# Minibinder design against a SnoaL-like domain protein

The binder covers a surface of helices, strands and loops on a SnoaL-like domain-containing protein from Actinomycetes, where aromatic and aliphatic side chains lie among polar ones. The binder itself has 64 residues and three helices. All structures and outcomes here are computed, and none comes from a binding measurement.

Target sequence: MADGTRIRELVARRAEAMRSGDAAALTADYLPEAVAFTLAPPLRHAAPELTDPATLTAWFTNFDGAVDYEVRDVEVVAGGGVAFCHSLHRLSAVPRGGSGAFVLWFRSTLGLREVDGRWRIAHEHASTPFHMDGTMAAAVDLTP

Starting binder: RSEREEFLRAKREYEEMLDRLVEQARATDDPEEKERIIEKISAAIVMAGYFPPDSEKLVEEARK

In silico complex, binder last:
């Protein structure tokens, strides 16, 4: 109960950090040993790239205005200083010079550990499904 | 193989893919097809994760 609330607060703060472009806050949530399986190659990311705010700061500079970020359907299971959390995420951004807003719904799972009284990310997995219509195209057009 | 070597390889492949998209956009005379390729470049930039390119520079080149 209390841990579930604290983890939901972490997720909400990360969504706000996305909207405000706060790369330092986002990267500070990862444990040094964290591993992420993200939407883009390579198959895995880790430190130093995962924990370096400079890369994420550079990413934020690519957009006109703020990134929009929404999180829905947050579910948390926690106990014994370990947790996992899954949710649906909406990313919307307008690349500078581009042809308009990019919008993507994807699913995310976090594996978390409580270290020194703070819940931190040990693992992150993000994905979209494939269309099952013979194309095997990434299903980047889905909505909840 | 080290994680740094794998990261650098993925970064090179991503950059080469973007360069190919820019080249394709520059090569087409059809405005609608050019704009579709620019949409792919824009999507790739959003999805770059740990390989952030300069979005404005790439799109400017693609429009030429």
């Amino acid at each position: 109960m209390a841990d579930g609330t604290r983890i939901r607060e972490l997720v909400a703060r990360r969504a706000e950090a996305m909207r405000s472009g706060d790369a330092a806050a986002l990267t500070a949530d990862y444990l040094p040993e964290a591993v992420a399986f993200t939407l883009a190659p390579p198959l895995r990311h880790a430190a130093p790239e995962l924990t370096d705010p400079a890369t994420l700061t550079a990413w934020f500079t690519n957009f006109d205005g703020a990134v929009d970020y929404e999180v829905r359907d947050v579910e948390v299971v926690a106990g014994g200083g370990v947790a996992f959390c899954h949710s649906l995420h909406r990313l919307s951004a307008v690349p500078r010079g581009g042809s308009g807003a990019f919008v993507l719904w994807f699913r995310s799972t976090l594996g978390l550990r409580e270290v020194d009284g703070r819940w931190r990310i040990a693992h992150e997995h993000a994905s979209t499904p494939f269309h099952m219509d013979g194309t095997m195209a990434a299903a980047v057009d889905l909505t909840p | 193989r080290s994680e740094r070597e794998e990261f650098l390889r993925a970064k090179r492949e991503y950059e080469e893919m973007l360069d190919r998209l820019v080249e394709q956009a520059r090569a087409t005379d059809d405005p609608e097809e050019k704009e579709r390729i620019i949409e792919k470049i824009s999507a790739a930039i959003v999805m770059a994760g740990y390989f952030p390119p300069d979005s404005e520079k790439l799109v400017e080149e693609a429009r030429k």

Mutations are always in the binder, and target residues are labelled as such. Each candidate is made from and compared with the parent, the best design so far.

1. E to S at position 39 with S to E at position 55 is disfavored by the calculation. In the parent, E39 only grazes target S99, while S55, in helix 3, lies against target N62 and hydrogen-bonds to the backbone of target R96. Glutamate may be too large there, but the candidate has no reliable placement to confirm this.

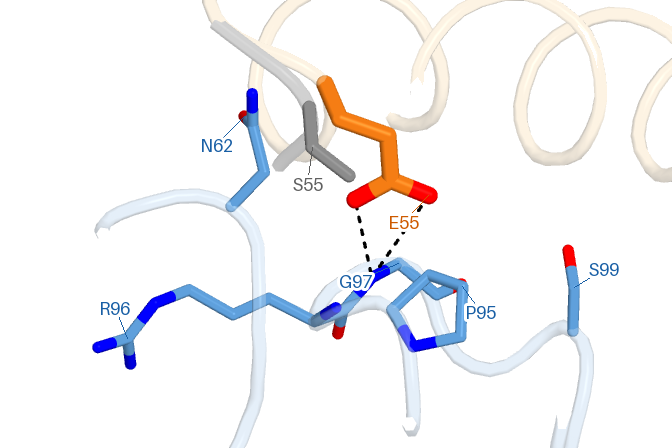
S to E at position 55 near target N62, P95, R96, G97 and S99, with the old side chain gray, the new one orange and target residues blue. Only one of the repeated predictions is pictured each time, with dashes for its possible hydrogen bonds; the description keeps to bonds found in a majority of the models.

2. A to W at position 10 with A to G at position 43 is strongly disfavored. The alanines rest on target P42 and F102, respectively. Tryptophan could crowd the first contact, while glycine removes the methyl group at the second and may loosen helix 2. The candidate cannot be positioned with confidence, so both explanations are tentative.

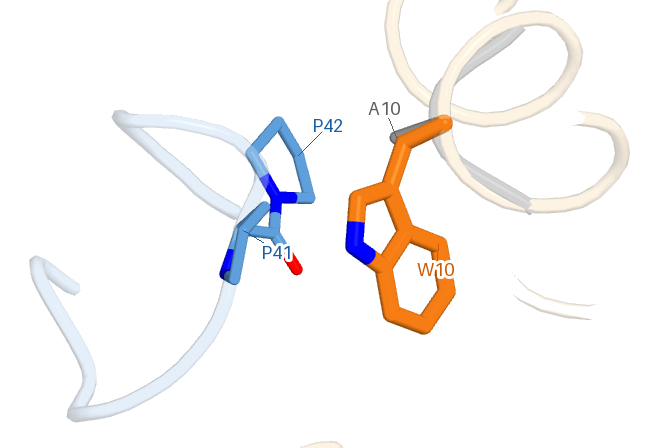
A to W at position 10, overlaid on the parent's pose, beside target P41 and P42.

3. E to A at position 6 with Y to D at position 50 leaves the prediction about level, and the parent stays. Position 6 has no lasting target contact in either form. Y50, in the loop after helix 2, lies against target H45, E49, L50 and T55. Aspartate trades that packing for a hydrogen bond to target H45, which may compensate.

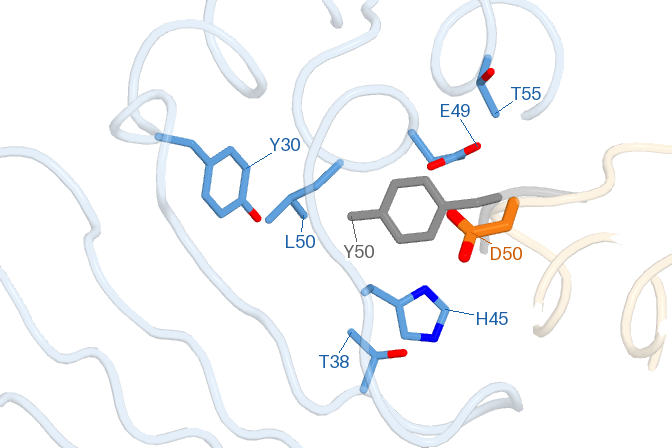
Y to D at position 50, with target H45, E49, L50 and T55.

4. E to K at position 3 makes little difference and is not kept. A salt bridge from helix 1 to target R44 gives way to neighboring positive charges. Tolerance of this reversal suggests that the bridge contributes little.

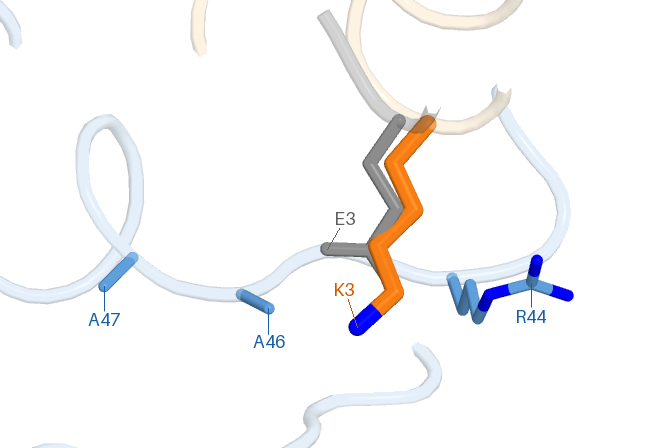
E to K at position 3, beside target R44.

5. With F to H at position 7 and R to N at position 63, the calculation has no real preference, so the parent remains. Histidine offers a flat ring to target E49, as phenylalanine does. The shorter asparagine loses the hydrogen bond to the backbone of target G97, apparently at little cost.

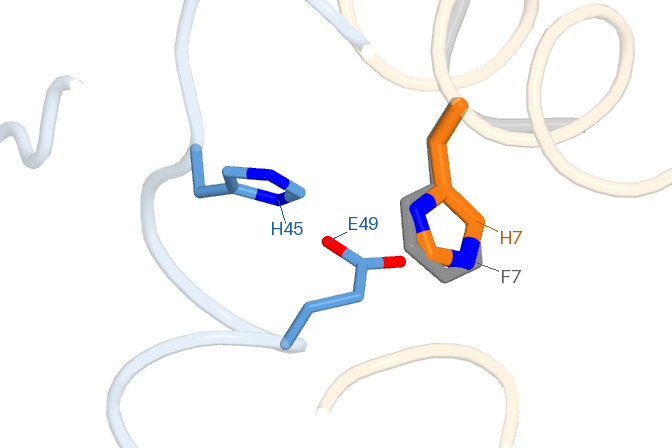
F to H at position 7, with target H45 and E49.

6. E to S at position 3 with G to P at position 49 is strongly favored and becomes the parent. S3 gives up the bridge to target R44. G49 only brushes target T55 and W59, whereas proline packs against the tryptophan and may also stiffen the binder's loop. M47 loses target L39, and Y50 loses target T55. Proline is the more plausible source of the gain, though it is not tested alone.

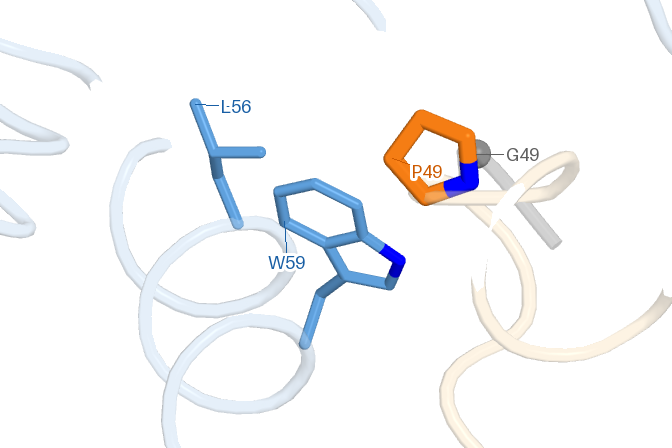
G to P at position 49, near target L56 and W59.

7. The calculation disfavors V to L at position 46. This helix 2 valine sits among target F63, L91, A93 and F102, with its backbone hydrogen-bonded to target W59. Leucine retains all of these except target A93. Since both side chains are hydrophobic, shape probably matters, with the compact valine fitting better.

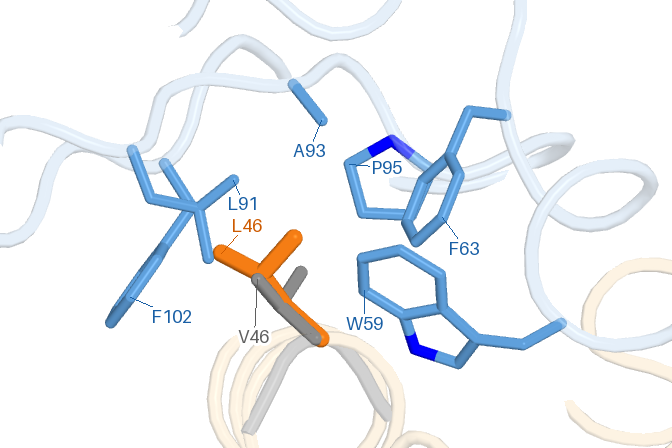
V to L at position 46, among target W59, F63, L91, A93 and F102.

8. E to Y at position 56 is disfavored. The helix 3 glutamate scarcely reaches target R96, while tyrosine lies against both target N62 and R96. However, P53 loses its backbone hydrogen bond to target N62, and S55 loses its packing there and its bond to target R96. The ring seems to gain contact at its neighbors' expense.

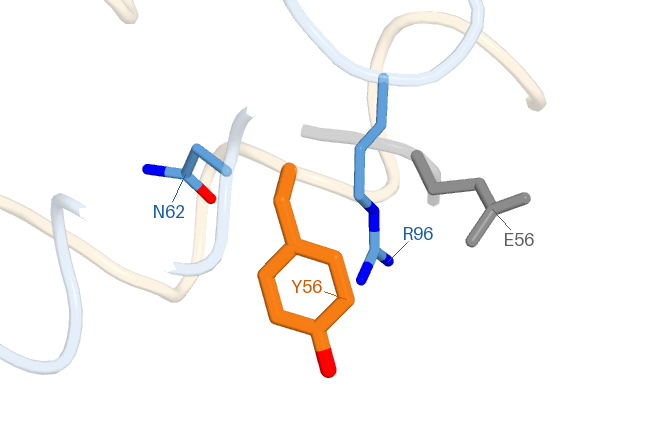
E to Y at position 56, with the parent overlaid on the new pose, beside target N62 and R96.

9. The calculation strongly disfavors F to R at position 51. This loop phenylalanine rests on target P41, a natural pairing of aromatic ring and proline. Arginine lies against target A58 instead. Contacts from P49 to target W59, V46 to target A93 and E35 to target S99 lapse, although M47 gains target L39 and E56 gains target R96. The ring may help seat the whole loop.

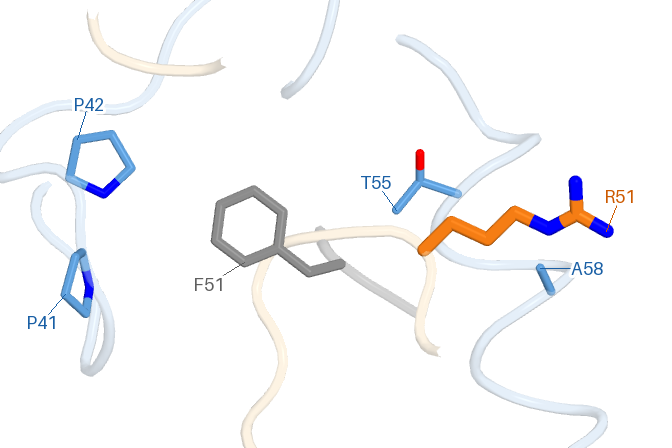
F to R at position 51, with target P41, P42, T55 and A58.

10. V to F at position 46 with P to R at position 52 is disfavored. F46 reaches further along the target strands, to S92, V103 and L104, but leaves target F63. P52 fits against target T55, A58 and W59, of which arginine keeps only A58. M47 also loses target F102, and E35 loses target S99. Either mutation could be responsible.

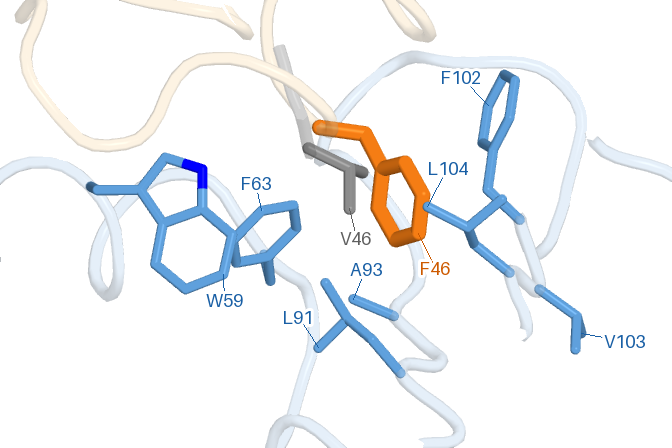
V to F at position 46, among target W59, F63, L91, A93, F102, V103 and L104.

11. Combining L to E at position 8 with V to L at position 46 is disfavored. Position 8 makes no sustained target contact before or after. L46 again misses target A93 and here loses its backbone bond to target W59, while M47 leaves target F102 and E35 leaves target S99. Candidate 7 suggests that L46 is enough to explain the decline.

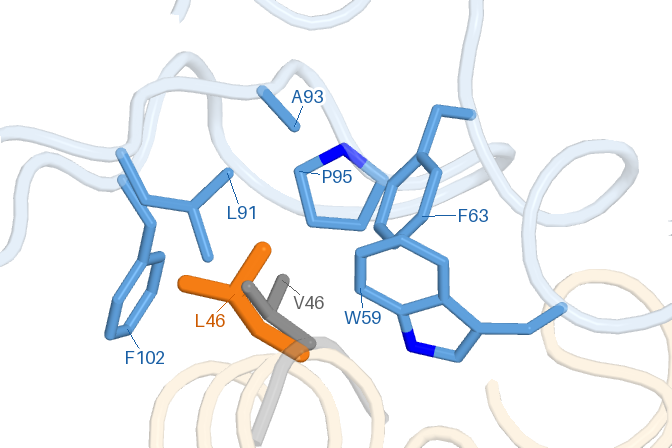
V to L at position 46, with target W59, F63, L91, A93, P95 and F102.

12. R to M at position 1 with S to A at position 55 is favored, giving a new parent. Neither residue at position 1 engages the target steadily. A55 keeps the packing and backbone hydrogen bond to target N62 but drops the bond to target R96. The contacts do not explain the gain, although alanine's preference for helices may contribute.

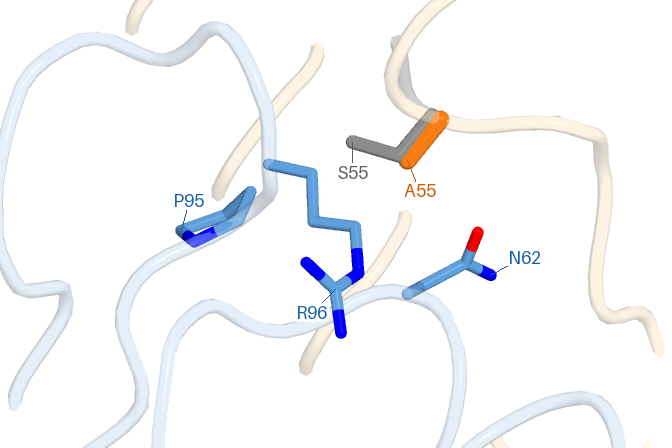
S to A at position 55, near target N62, P95 and R96.

13. The calculation favors V to F at position 59, and this candidate becomes the parent. The helix 3 valine touches only target G97, whereas phenylalanine spreads across target P95, R96, G97 and G98. Glycines leave the loop backbone exposed, which probably suits a broad side chain. Elsewhere, I38 gains target G98, M47 gains target V140, and I45 shifts from target N62 to F63.

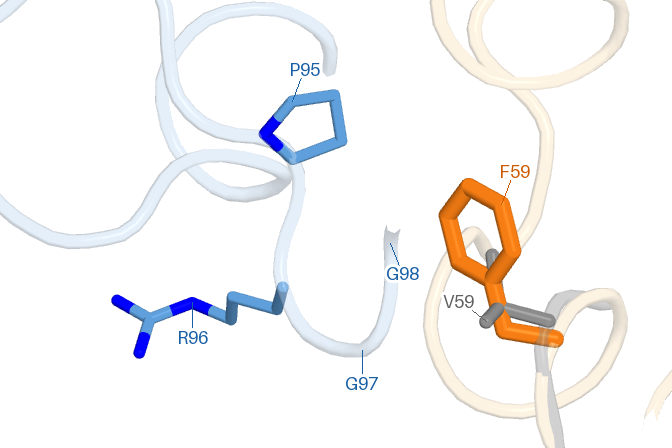
V to F at position 59, with target P95, R96, G97 and G98.

14. M to I at position 47 with P to L at position 49 comes out about even and is not carried forward. At the end of helix 2, isoleucine keeps target F102 and exchanges target L104 and V140 for L39. L49 retains target W59 and adds target L56. Both positions stay hydrophobic, which may be why the pair is tolerated.

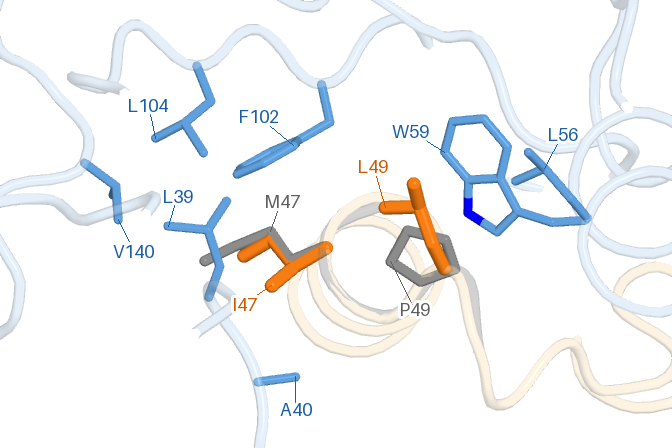
M to I at position 47 and P to L at position 49, with target L39, L56, W59, F102, L104 and V140.

15. Y to H at position 50 with F to P at position 59 is strongly disfavored. The parent's rings cover target H45, E49 and L50 and the target P95–G98 loop, respectively. No dependable pose emerges for the candidate. Proline could bend helix 3 as well as removing a ring, but histidine's share is unknown.

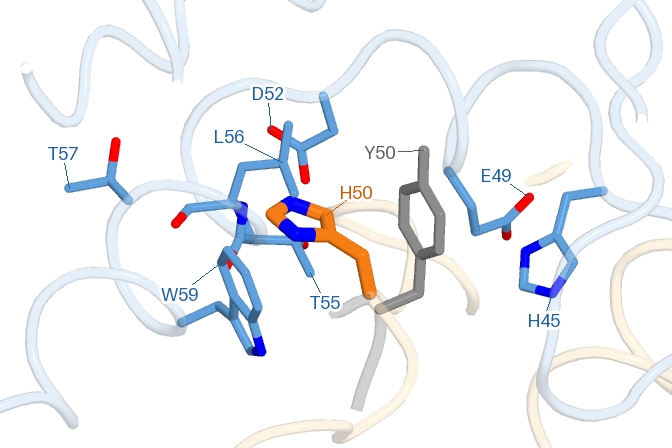
Y to H at position 50, overlaid on the parent's pose, near target H45, E49, T55 and W59.

16. The calculation disfavors Y to L at position 50 with A to L at position 55. L50 keeps target H45 but loses target E49 and L50. L55 still touches target N62 and reaches target P95, yet lacks the backbone hydrogen bond, and E56 leaves target R96. As in candidate 1, position 55 may have little room, though neither candidate isolates it.

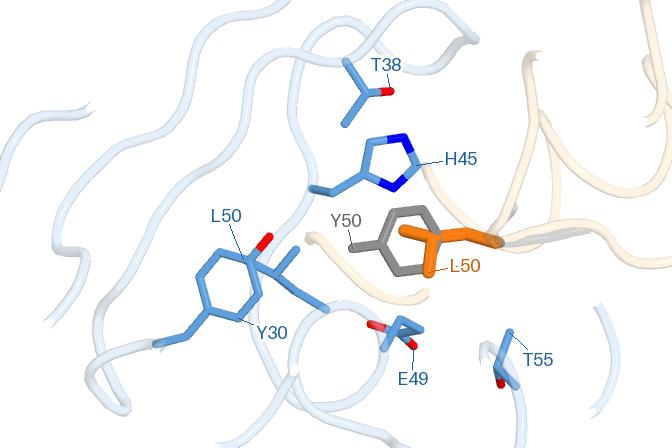
Y to L at position 50, with target H45, E49, L50 and T55.

17. E to R at position 39 with F to M at position 59 is roughly neutral, leaving the parent in place. Position 39 skims target S99 with either charge. Methionine covers target G97 and G98 but not P95 or R96. M47 loses target V140 and E56 loses target R96, while E35 gains a hydrogen bond to target S99. A long nonpolar chain may thus stand in for the ring.

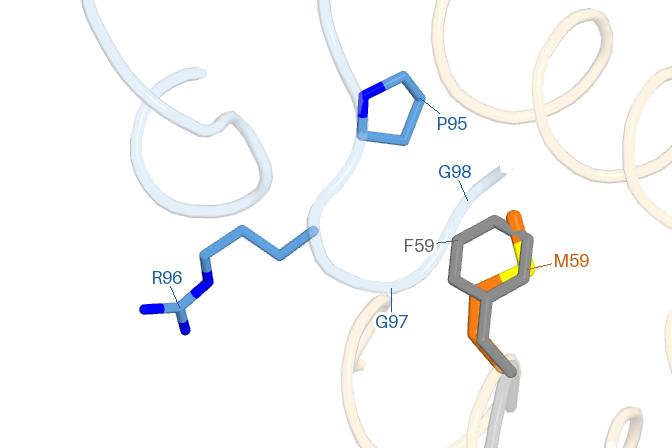
F to M at position 59, beside target P95, R96, G97 and G98.

18. M to K at position 47 with Y to Q at position 50 is disfavored. Methionine packs against target F102, L104 and V140, while lysine makes only glancing contacts, and V46 loses target A93. Q50 keeps target H45, leaves target E49 and L50, and hydrogen-bonds to target T38 and the P41 backbone. Because a polar residue at position 50 is tolerated in candidate 3, a charge beside the hydrophobic patch is the likelier problem, though this is not isolated.

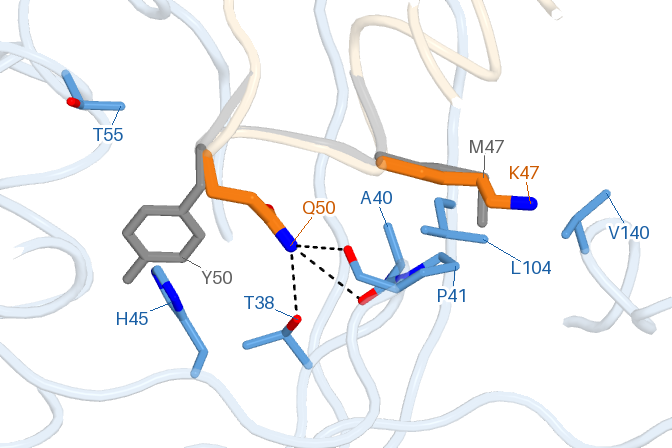
M to K at position 47 and Y to Q at position 50, with target T38, P41, H45, L104 and V140.

The best design is candidate 13, which combines M1, S3, P49, A55 and F59. It is strongly favored over the start, and its interface is predicted with confidence.

Final binder: MSSREEFLRAKREYEEMLDRLVEQARATDDPEEKERIIEKISAAIVMAPYFPPDAEKLFEEARK

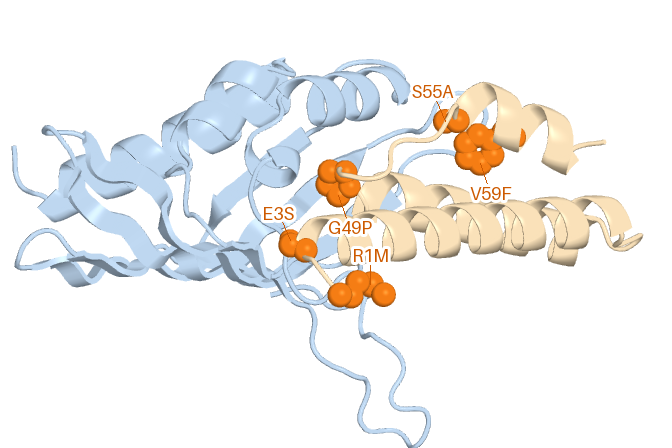
The final complex, with the target pale blue, the binder pale orange and side chains that differ from the start as orange spheres.

For this target, the predictions favor hydrophobic side chains of the right shape. Helix 2 carries a compact valine at 46, among target F63, L91, A93 and F102, and a nonpolar residue at 47. The following loop places proline or possibly leucine at 49 and proline at 52 against target W59, with an aromatic ring at 51 on target P41. Y50 covers target H45, E49 and L50 but appears replaceable in some settings. Helix 3 does best with a small residue at 55, beside target N62, and a large nonpolar one at 59, over the target P95–G98 loop. The charge at 3 seems to matter little.

The predictions argue most directly against leucine at 46, arginine at 51 and tyrosine at 56. Paired mutations also caution against bulk at 10 or 55, glycine at 43, lysine at 47, arginine at 52 and proline within helix 3.